# Editing an antibody Fv against a bacterial alkaline phosphatase–DnaJ domain protein fusion

The target was a bacterial fusion of alkaline phosphatase and a chaperone DnaJ domain-containing protein, possibly represented by a single domain.

Target sequence: MLPLLFTPVTKGSGGSGGSGGSGRDLRAELPLTLEEAFHGGERVVEVAGRRVSVRIPPGVREGSVIRVPGMGGQGNPPGDLLLVVRLLPH

Starting Fv, numbered sequentially along each chain: VH: EVQLQQPGPVLVKPGASVRMSCKASGYNIAKSDMNWVKQSHGKSLEWIGIISPSLDYIKYNQKFKGKATLTVDTSSSTAYMELNSLTSEDSAVYYCTRTEQSYETGEFKSYWGQGTSVTVSS VL: DVVLTQTPLSLPVNIGDQASISCKSTKSLQDSNGVNFLDWYLQKPGQSPQLLIYLVSKRASGVPDRFSGSGSGTDFTLKISRVEAEDLGVYYCFQNIDTPTFGSGTKLEIK

Predicted structure:
Amino acid sequence: MLPLLFTPVTKGSGGSGGSGGSGRDLRAELPLTLEEAFHGGERVVEVAGRRVSVRIPPGVREGSVIRVPGMGGQGNPPGDLLLVVRLLPH
Amino acid sequence: EVQLQQPGPVLVKPGASVRMSCKASGYNIAKSDMNWVKQSHGKSLEWIGIISPSLDYIKYNQKFKGKATLTVDTSSSTAYMELNSLTSEDSAVYYCTRTEQSYETGEFKSYWGQGTSVTVSS
Amino acid sequence: DVVLTQTPLSLPVNIGDQASISCKSTKSLQDSNGVNFLDWYLQKPGQSPQLLIYLVSKRASGVPDRFSGSGSGTDFTLKISRVEAEDLGVYYCFQNIDTPTFGSGTKLEIK
Repeated sequence: MLPLLFTPVTKGSGGSGGSGGSGRDLRAELPLTLEEAFHGGERVVEVAGRRVSVRIPPGVREGSVIRVPGMGGQGNPPGDLLLVVRLLPH
Repeated sequence: EVQLQQPGPVLVKPGASVRMSCKASGYNIAKSDMNWVKQSHGKSLEWIGIISPSLDYIKYNQKFKGKATLTVDTSSSTAYMELNSLTSEDSAVYYCTRTEQSYETGEFKSYWGQGTSVTVSS
Repeated sequence: DVVLTQTPLSLPVNIGDQASISCKSTKSLQDSNGVNFLDWYLQKPGQSPQLLIYLVSKRASGVPDRFSGSGSGTDFTLKISRVEAEDLGVYYCFQNIDTPTFGSGTKLEIK
């Protein structure tokens, strides 16, 4: 069984954040089967101890980015979570 | 098989600090989050905080900011929590725990250490 | 913080009885997509908590089908259709839609 992986991609751990400023964006990989990518759907993911339901558009491709508003790093406003699609081998 | 191994009971003096370990096996600690939970006698479970090495991110429950410090040593596959300025109110069992989700089924699994009992006594 | 209140706090039963445990949240655990983020844990005597039910009604791996969960919004229920000795312990509901919190706990014990 391969667990859902949330690892940073290029540009370190996400966007910038400062004291009293905007939260940084966080980037994580979202592994999908080809069937999930083709059909789309809804996926519950857990990131940094919080859960969110995420709508996956039908037809996403390798490297597609799904933005989840407000689920990134702490700040005012909070940053976003960027889920980078990784298509799994058949 | 995923396992989280914690040390046995410790006795510490008020005002001291204690650092407890959570040795992880069966997965890559650098790519997963680690939570810490406090259980006092006669009280419910309290979430202390989370450390995410892959996201370079730590979040504490406001109640535990300044009390707890979370770290991870990826080379030894060990997470740590340090509690400072100990009082009798810090006497509790402390757990490390993680959740994973199967990408194939969407199933959540939860893994817990056996807990470290901390007793603060004069 | 979201407060989860369980009733009853203590639930004495005989083996084979049905048991029902309530969890009430001060804030809706339902998101804009209609998904409710409420889990149940069981802590058996002398053991660490173990995940029993996730997302209201889904049983964790190895959990028998005598356990079922239901509810939405702020009101949730865990039921055990026929209590067995291995089911004894403290049941906690749990949410992490925001800062994670655990319910007050319900101790299931033999009369």

All structures and binding outcomes described here were predicted by computation rather than measured.

## Trial 1: Heavy-chain D33S

Heavy-chain D33, in CDR-H1, hydrogen-bonded to the backbone of target A48. Built from the starting design, the D33S variant was predicted to be the stronger binder and became the template for further edits.

The serine only grazed A48, but the pose shifted: heavy-chain Y57 settled against target R50 and Q74, and the heavy-chain I58 backbone bonded to Q74. These gains may have outweighed losses at target R24, E42 and L88.

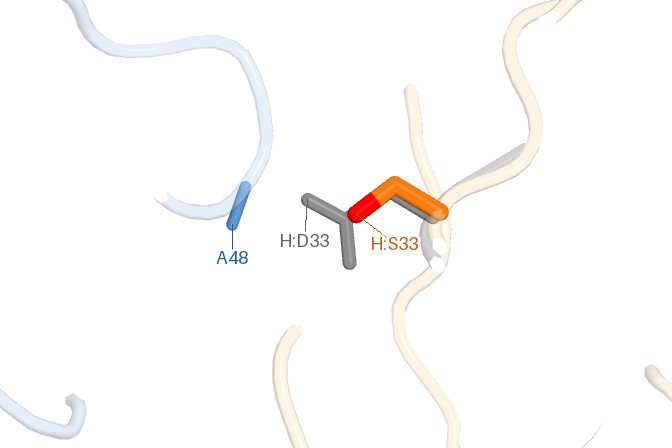
Heavy-chain D33S near target A48, with the earlier binder superposed on the new pose (old side chain gray, new orange, target blue). Only one of the repeated predictions is pictured each time, with dashes for its possible hydrogen bonds; the text follows the consensus of the predictions, so the two can differ.

## Trial 2: Heavy-chain Q101H

Heavy-chain Q101, in CDR-H3, paired its backbone with that of target L4 and hydrogen-bonded to the backbone of target V44 and E46. Calculations indicated that Q101H strongly disfavored complex formation, so the template was kept.

Histidine made none of these bonds, and its neighbors lost contact with target P3 and E29. A rigid ring probably could not reproduce the reach and geometry of the glutamine amide.

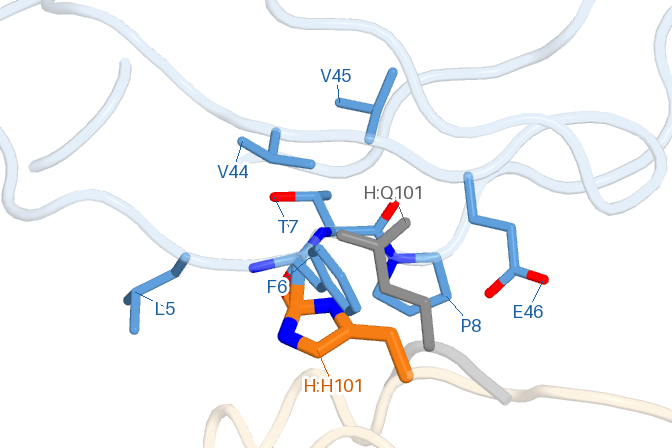
Heavy-chain Q101H with target L5–P8 and V44–E46.

## Trial 3: Heavy-chain Y103S + T105V

Heavy-chain Y103 lay against target L2, L4, E29 and P31, bonding to E29 and the L2 backbone; heavy-chain T105 grazed target R43. With Y103S + T105V, the modelled binder appeared to bind less tightly, and neither edit was kept.

Serine bonded to target L2 and R43 but gave up E29 and L4, while valine added no contact. Lost aromatic packing was a plausible cost, although the edits were not separated.

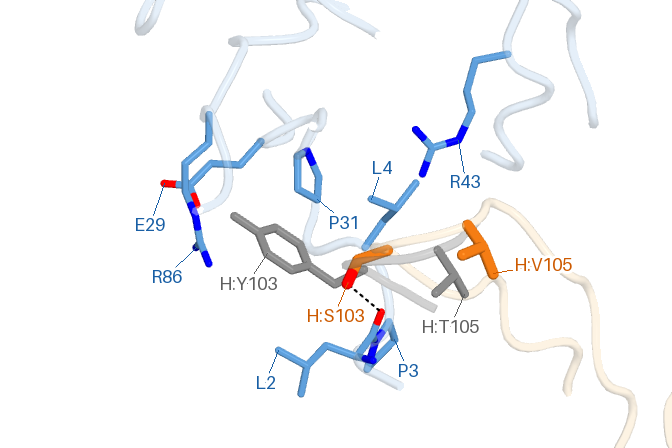
Heavy-chain Y103S + T105V with target L2, L4, E29, P31 and R43.

## Trial 4: Light-chain D39L

Light-chain D39, in CDR-L1, formed a salt bridge with target R51. For D39L, predicted binding was far lower, and the template stood.

No reliable pose emerged. Leucine resembles aspartate in shape but has no charge, so it probably left the arginine without a counterion.

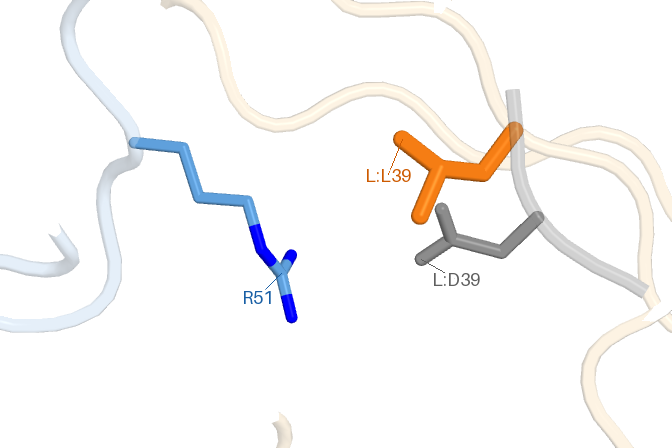
Light-chain D39L with target R51.

## Trial 5: Heavy-chain K31S + K109S

Heavy-chain K31 brushed target L5, and heavy-chain K109 rested on target M1. The K31S + K109S variant was predicted to be neither stronger nor weaker than the template and was not adopted.

Heavy-chain S31 still brushed L5, while S109 had no persistent partner. Both lysines seemed to contribute little.

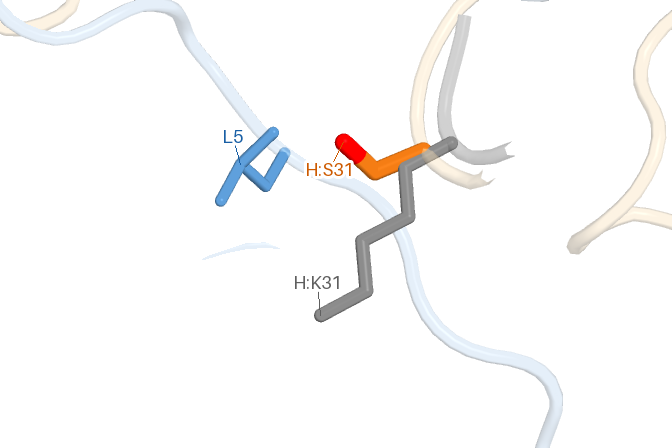
Heavy-chain K31S with target L5.

## Trial 6: Heavy-chain L55N + light-chain D31W

Heavy-chain L55, in CDR-H2, nestled against target F6 and L26; light-chain D31 hydrogen-bonded to target S53. Calculations indicated that L55N + D31W strongly disfavored complex formation, and the pair was dropped.

The variant could not be placed with confidence. Either a polar amide on a hydrophobic patch or a bulky indole at a polar site could have been responsible.

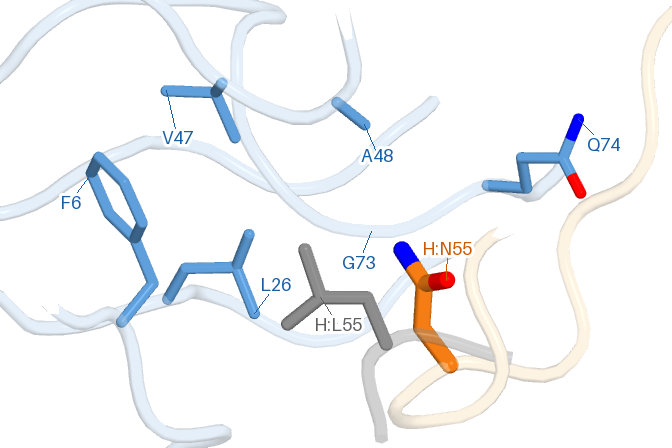
Heavy-chain L55N, superposed on the earlier pose, with target F6, L26, A48 and Q74.

## Trial 7: Light-chain D39Q

This edit replaced light-chain D39, the salt-bridge partner of target R51, with a neutral amide. With D39Q, the modelled binder appeared to bind far less tightly, leaving the template unchanged.

Glutamine scarcely met R51, the pose shifted, and heavy-chain Q101 lost its backbone pairing with target L4. Together with D39L, this suggested that the site needed a negative charge, with polarity alone insufficient.

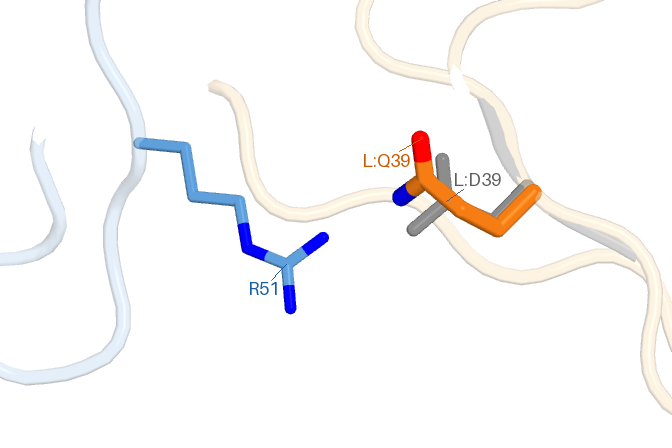
Light-chain D39Q with target R51, the earlier binder superposed on the new pose.

## Trial 8: Heavy-chain K31W + light-chain N96D

Heavy-chain K31 grazed target L5, while light-chain N96, in CDR-L3, bonded to target R51 and the G49 backbone. For K31W + N96D, predicted binding held roughly steady, and the template was retained.

Tryptophan packed against L5 and aspartate formed a salt bridge with R51. Hydrogen bonds to target G49 and Q74 disappeared, perhaps cancelling these gains.

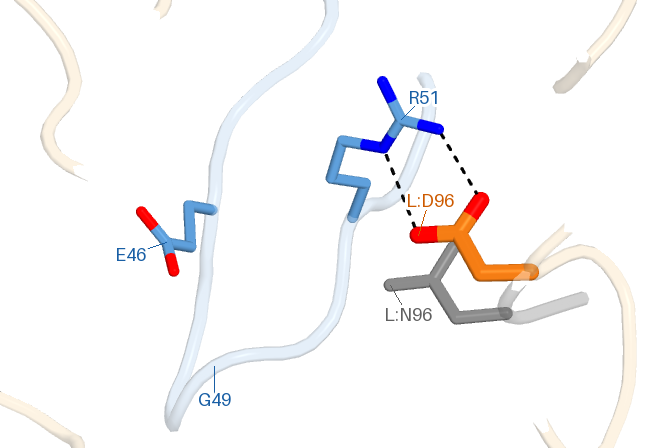
Light-chain N96D with target E46, G49 and R51.

## Trial 9: Heavy-chain T99R

Heavy-chain T99, in CDR-H3, sat against target E46. The T99R variant was predicted to bind about as well as the template and was set aside.

Arginine formed a salt bridge with E46 but also approached target R51. Attraction and repulsion probably offset each other.

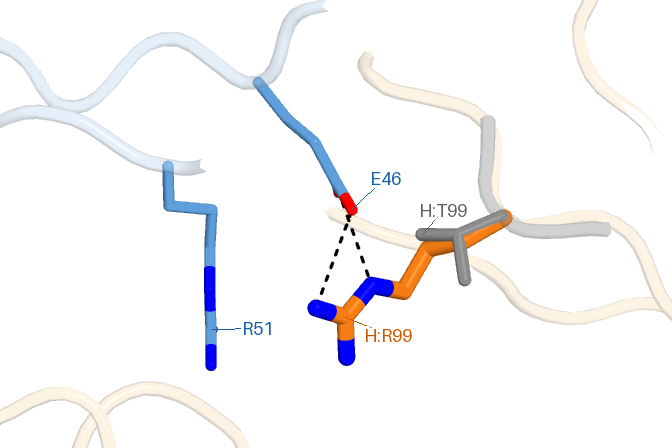
Heavy-chain T99R with target E46 and R51.

## Trial 10: Heavy-chain Q101R

Heavy-chain Q101 linked the backbones of target L4, V44 and E46. Calculations indicated that Q101R strongly disfavored complex formation, so glutamine stayed.

In a shifted pose, arginine paired with target E36, close to the like charge of target R43. As with histidine, losing the backbone bonds was the likely cost, which a new salt bridge did not appear to repay.

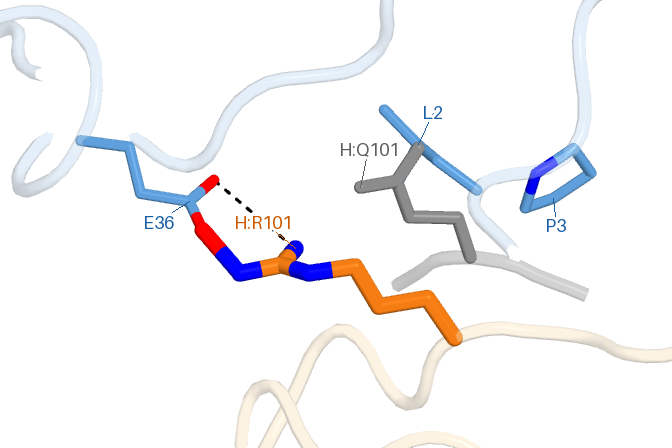
Heavy-chain Q101R with target L2, P3 and E36, the earlier binder superposed on the new pose.

## Trial 11: Light-chain V35N

Light-chain V35, in CDR-L1, leaned on target S53. With V35N, the modelled binder appeared to bind less tightly, and the edit was discarded.

Asparagine bonded to target E42 and S53 and touched V44, but the heavy chain lost packing against target P3, L26 and R50. The new bonds may not have covered those losses and the cost of stripping water from an amide.

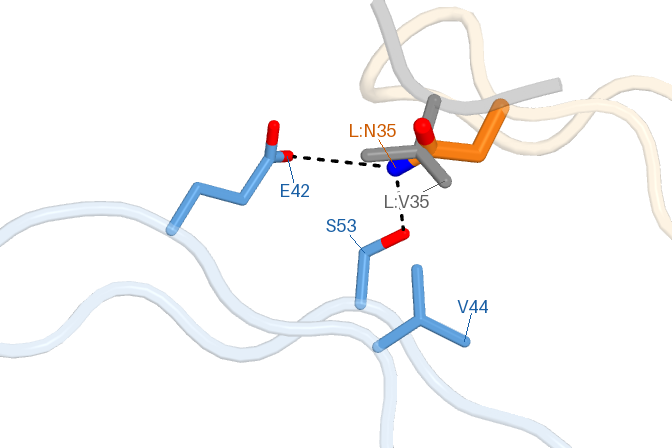
Light-chain V35N with target E42, V44 and S53.

## Trial 12: Heavy-chain S102H + light-chain V35N

Heavy-chain S102 contacted target M1, and light-chain V35 contacted target S53. For S102H + V35N, predicted binding was about level with the template, which was kept.

Asparagine repeated its contacts from trial 11, histidine remained on M1, and light-chain N96 gained a bond to target E46. S102H apparently offset the V35N penalty, though its own contact did not explain how.

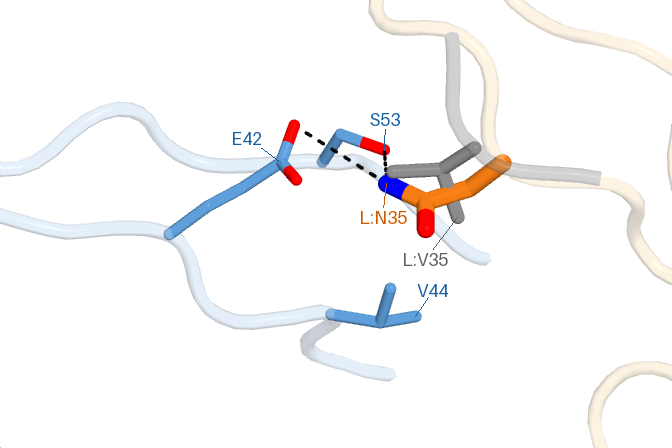
Light-chain V35N in the paired variant, with target E42, V44 and S53.

## Trial 13: Light-chain D31Y

Light-chain D31, in CDR-L1, hydrogen-bonded to target S53. Built from the template, the D31Y variant was predicted to be much the weaker binder and was not kept.

Tyrosine lay against target V52 and S53 without that bond, and heavy-chain contacts with target L26, E29 and R50 were lost. The site seemed to prefer a small hydrogen-bond acceptor to an aromatic ring, consistent with trial 6.

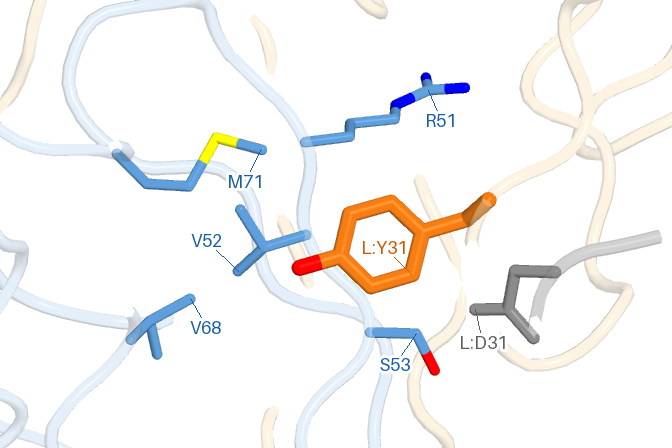
Light-chain D31Y with target R51, V52, S53, V68 and M71.

## Trial 14: Heavy-chain S102T

Heavy-chain S102, in CDR-H3, rested against target M1. Calculations indicated that S102T was essentially neutral toward complex formation, and serine was retained.

Threonine made the same contact, suggesting room for an extra methyl group but little benefit from it.

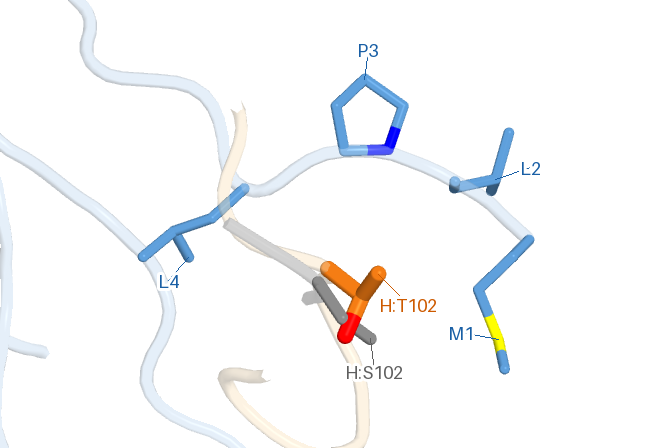
Heavy-chain S102T with target M1–L4.

## Trial 15: Heavy-chain G106Q + light-chain F94E

Heavy-chain G106 and light-chain F94 made glancing contact with target R43 and R51, respectively. With G106Q + F94E, the modelled binder appeared to bind about as tightly, and the template stood.

Glutamine packed against R43, but glutamate found no lasting partner, and several hydrogen bonds lapsed elsewhere. Placing an acid near R51 was apparently not enough to create a salt bridge.

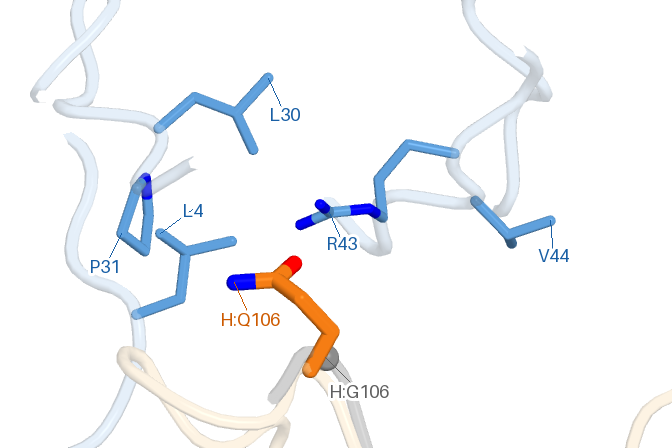
Heavy-chain G106Q with target L4, L30, P31, R43 and V44.

## Trial 16: Heavy-chain S33R + E104D

Heavy-chain S33 grazed target A48, and heavy-chain E104 lay on target L88. For S33R + E104D, predicted binding was far lower, and both edits were dropped.

Arginine only skimmed target F6 and E46, aspartate left L88, and heavy-chain Q101 lost its pairing with target L4. Added bulk at position 33 or shorter reach at 104 may have disturbed CDR-H3.

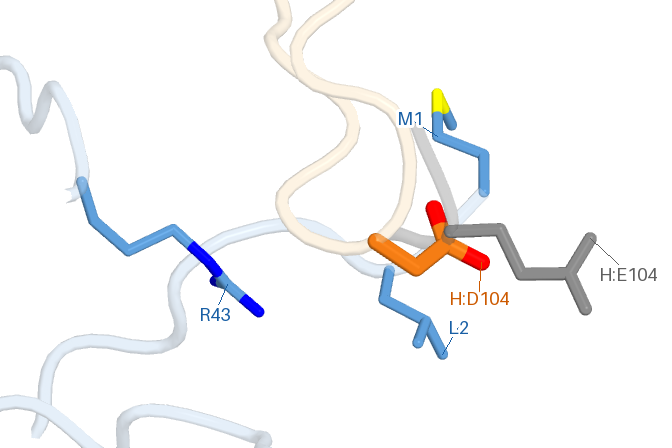
Heavy-chain E104D with target M1, L2 and R43, the earlier binder superposed on the new pose.

## Trial 17: Heavy-chain Y103S + E104R

Heavy-chain Y103 contacted target L2, L4, E29 and P31, while heavy-chain E104 touched target L88. The Y103S + E104R variant was predicted to be the stronger binder and became the template.

Serine kept the backbone pairing with L2, added a second bond there, and packed against L4 and P31. Arginine retained L88 and formed a salt bridge with E36 on a target helix. Both backbones bonded to target R43, despite its like charge near the new arginine. Since Y103S had fared worse alongside T105V, the salt bridge was a plausible contributor, but E104R was never tested alone.

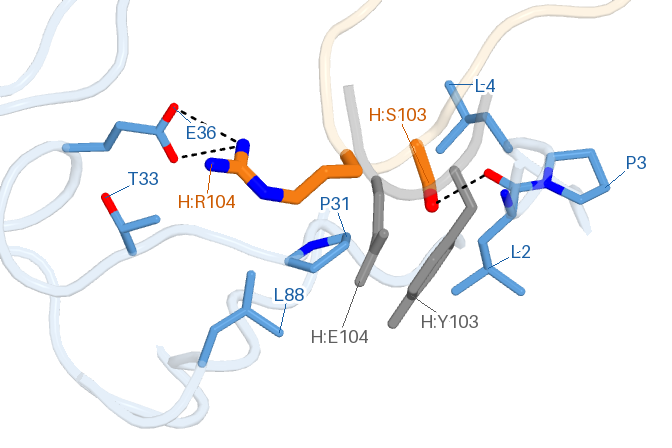
Heavy-chain Y103S + E104R with target L2, L4, P31, E36 and L88.

## The final design and the target's preferences

The best design came from trial 17 and carried heavy-chain D33S + Y103S + E104R. It was predicted to bind far better than the starting Fv, with a confidently modelled interface.

Final sequence: VH: EVQLQQPGPVLVKPGASVRMSCKASGYNIAKSSMNWVKQSHGKSLEWIGIISPSLDYIKYNQKFKGKATLTVDTSSSTAYMELNSLTSEDSAVYYCTRTEQSSRTGEFKSYWGQGTSVTVSS VL: DVVLTQTPLSLPVNIGDQASISCKSTKSLQDSNGVNFLDWYLQKPGQSPQLLIYLVSKRASGVPDRFSGSGSGTDFTLKISRVEAEDLGVYYCFQNIDTPTFGSGTKLEIK

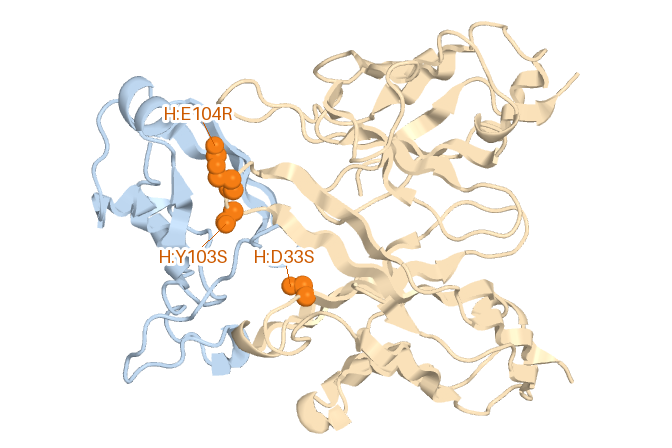
The final complex, with the target pale blue, the binder pale orange and side chains that differ from the start as orange spheres.

The predictions favored preserving three polar anchors: glutamine at heavy-chain 101 for the target backbone at L4, V44 and E46, aspartate at light-chain 39 for target R51, and aspartate at light-chain 31 for target S53. Nonpolar packing surrounded them, with heavy-chain L55 on target F6 and L26, and the rings of heavy-chain F108 and light-chain F37 against target R51.

They also favored a small serine at heavy-chain 33, and serine at heavy-chain 103 combined with an arginine at 104 that reached target E36. Heavy-chain 31, 99, 102 and 109 tolerated the edits tried without improving on the template.

The predictions argued against neutralizing light-chain 39, placing aromatic rings at light-chain 31, replacing heavy-chain Q101, or introducing light-chain V35N alone. New hydrogen bonds and salt bridges did not by themselves ensure a predicted gain, and none made up for a lost anchor.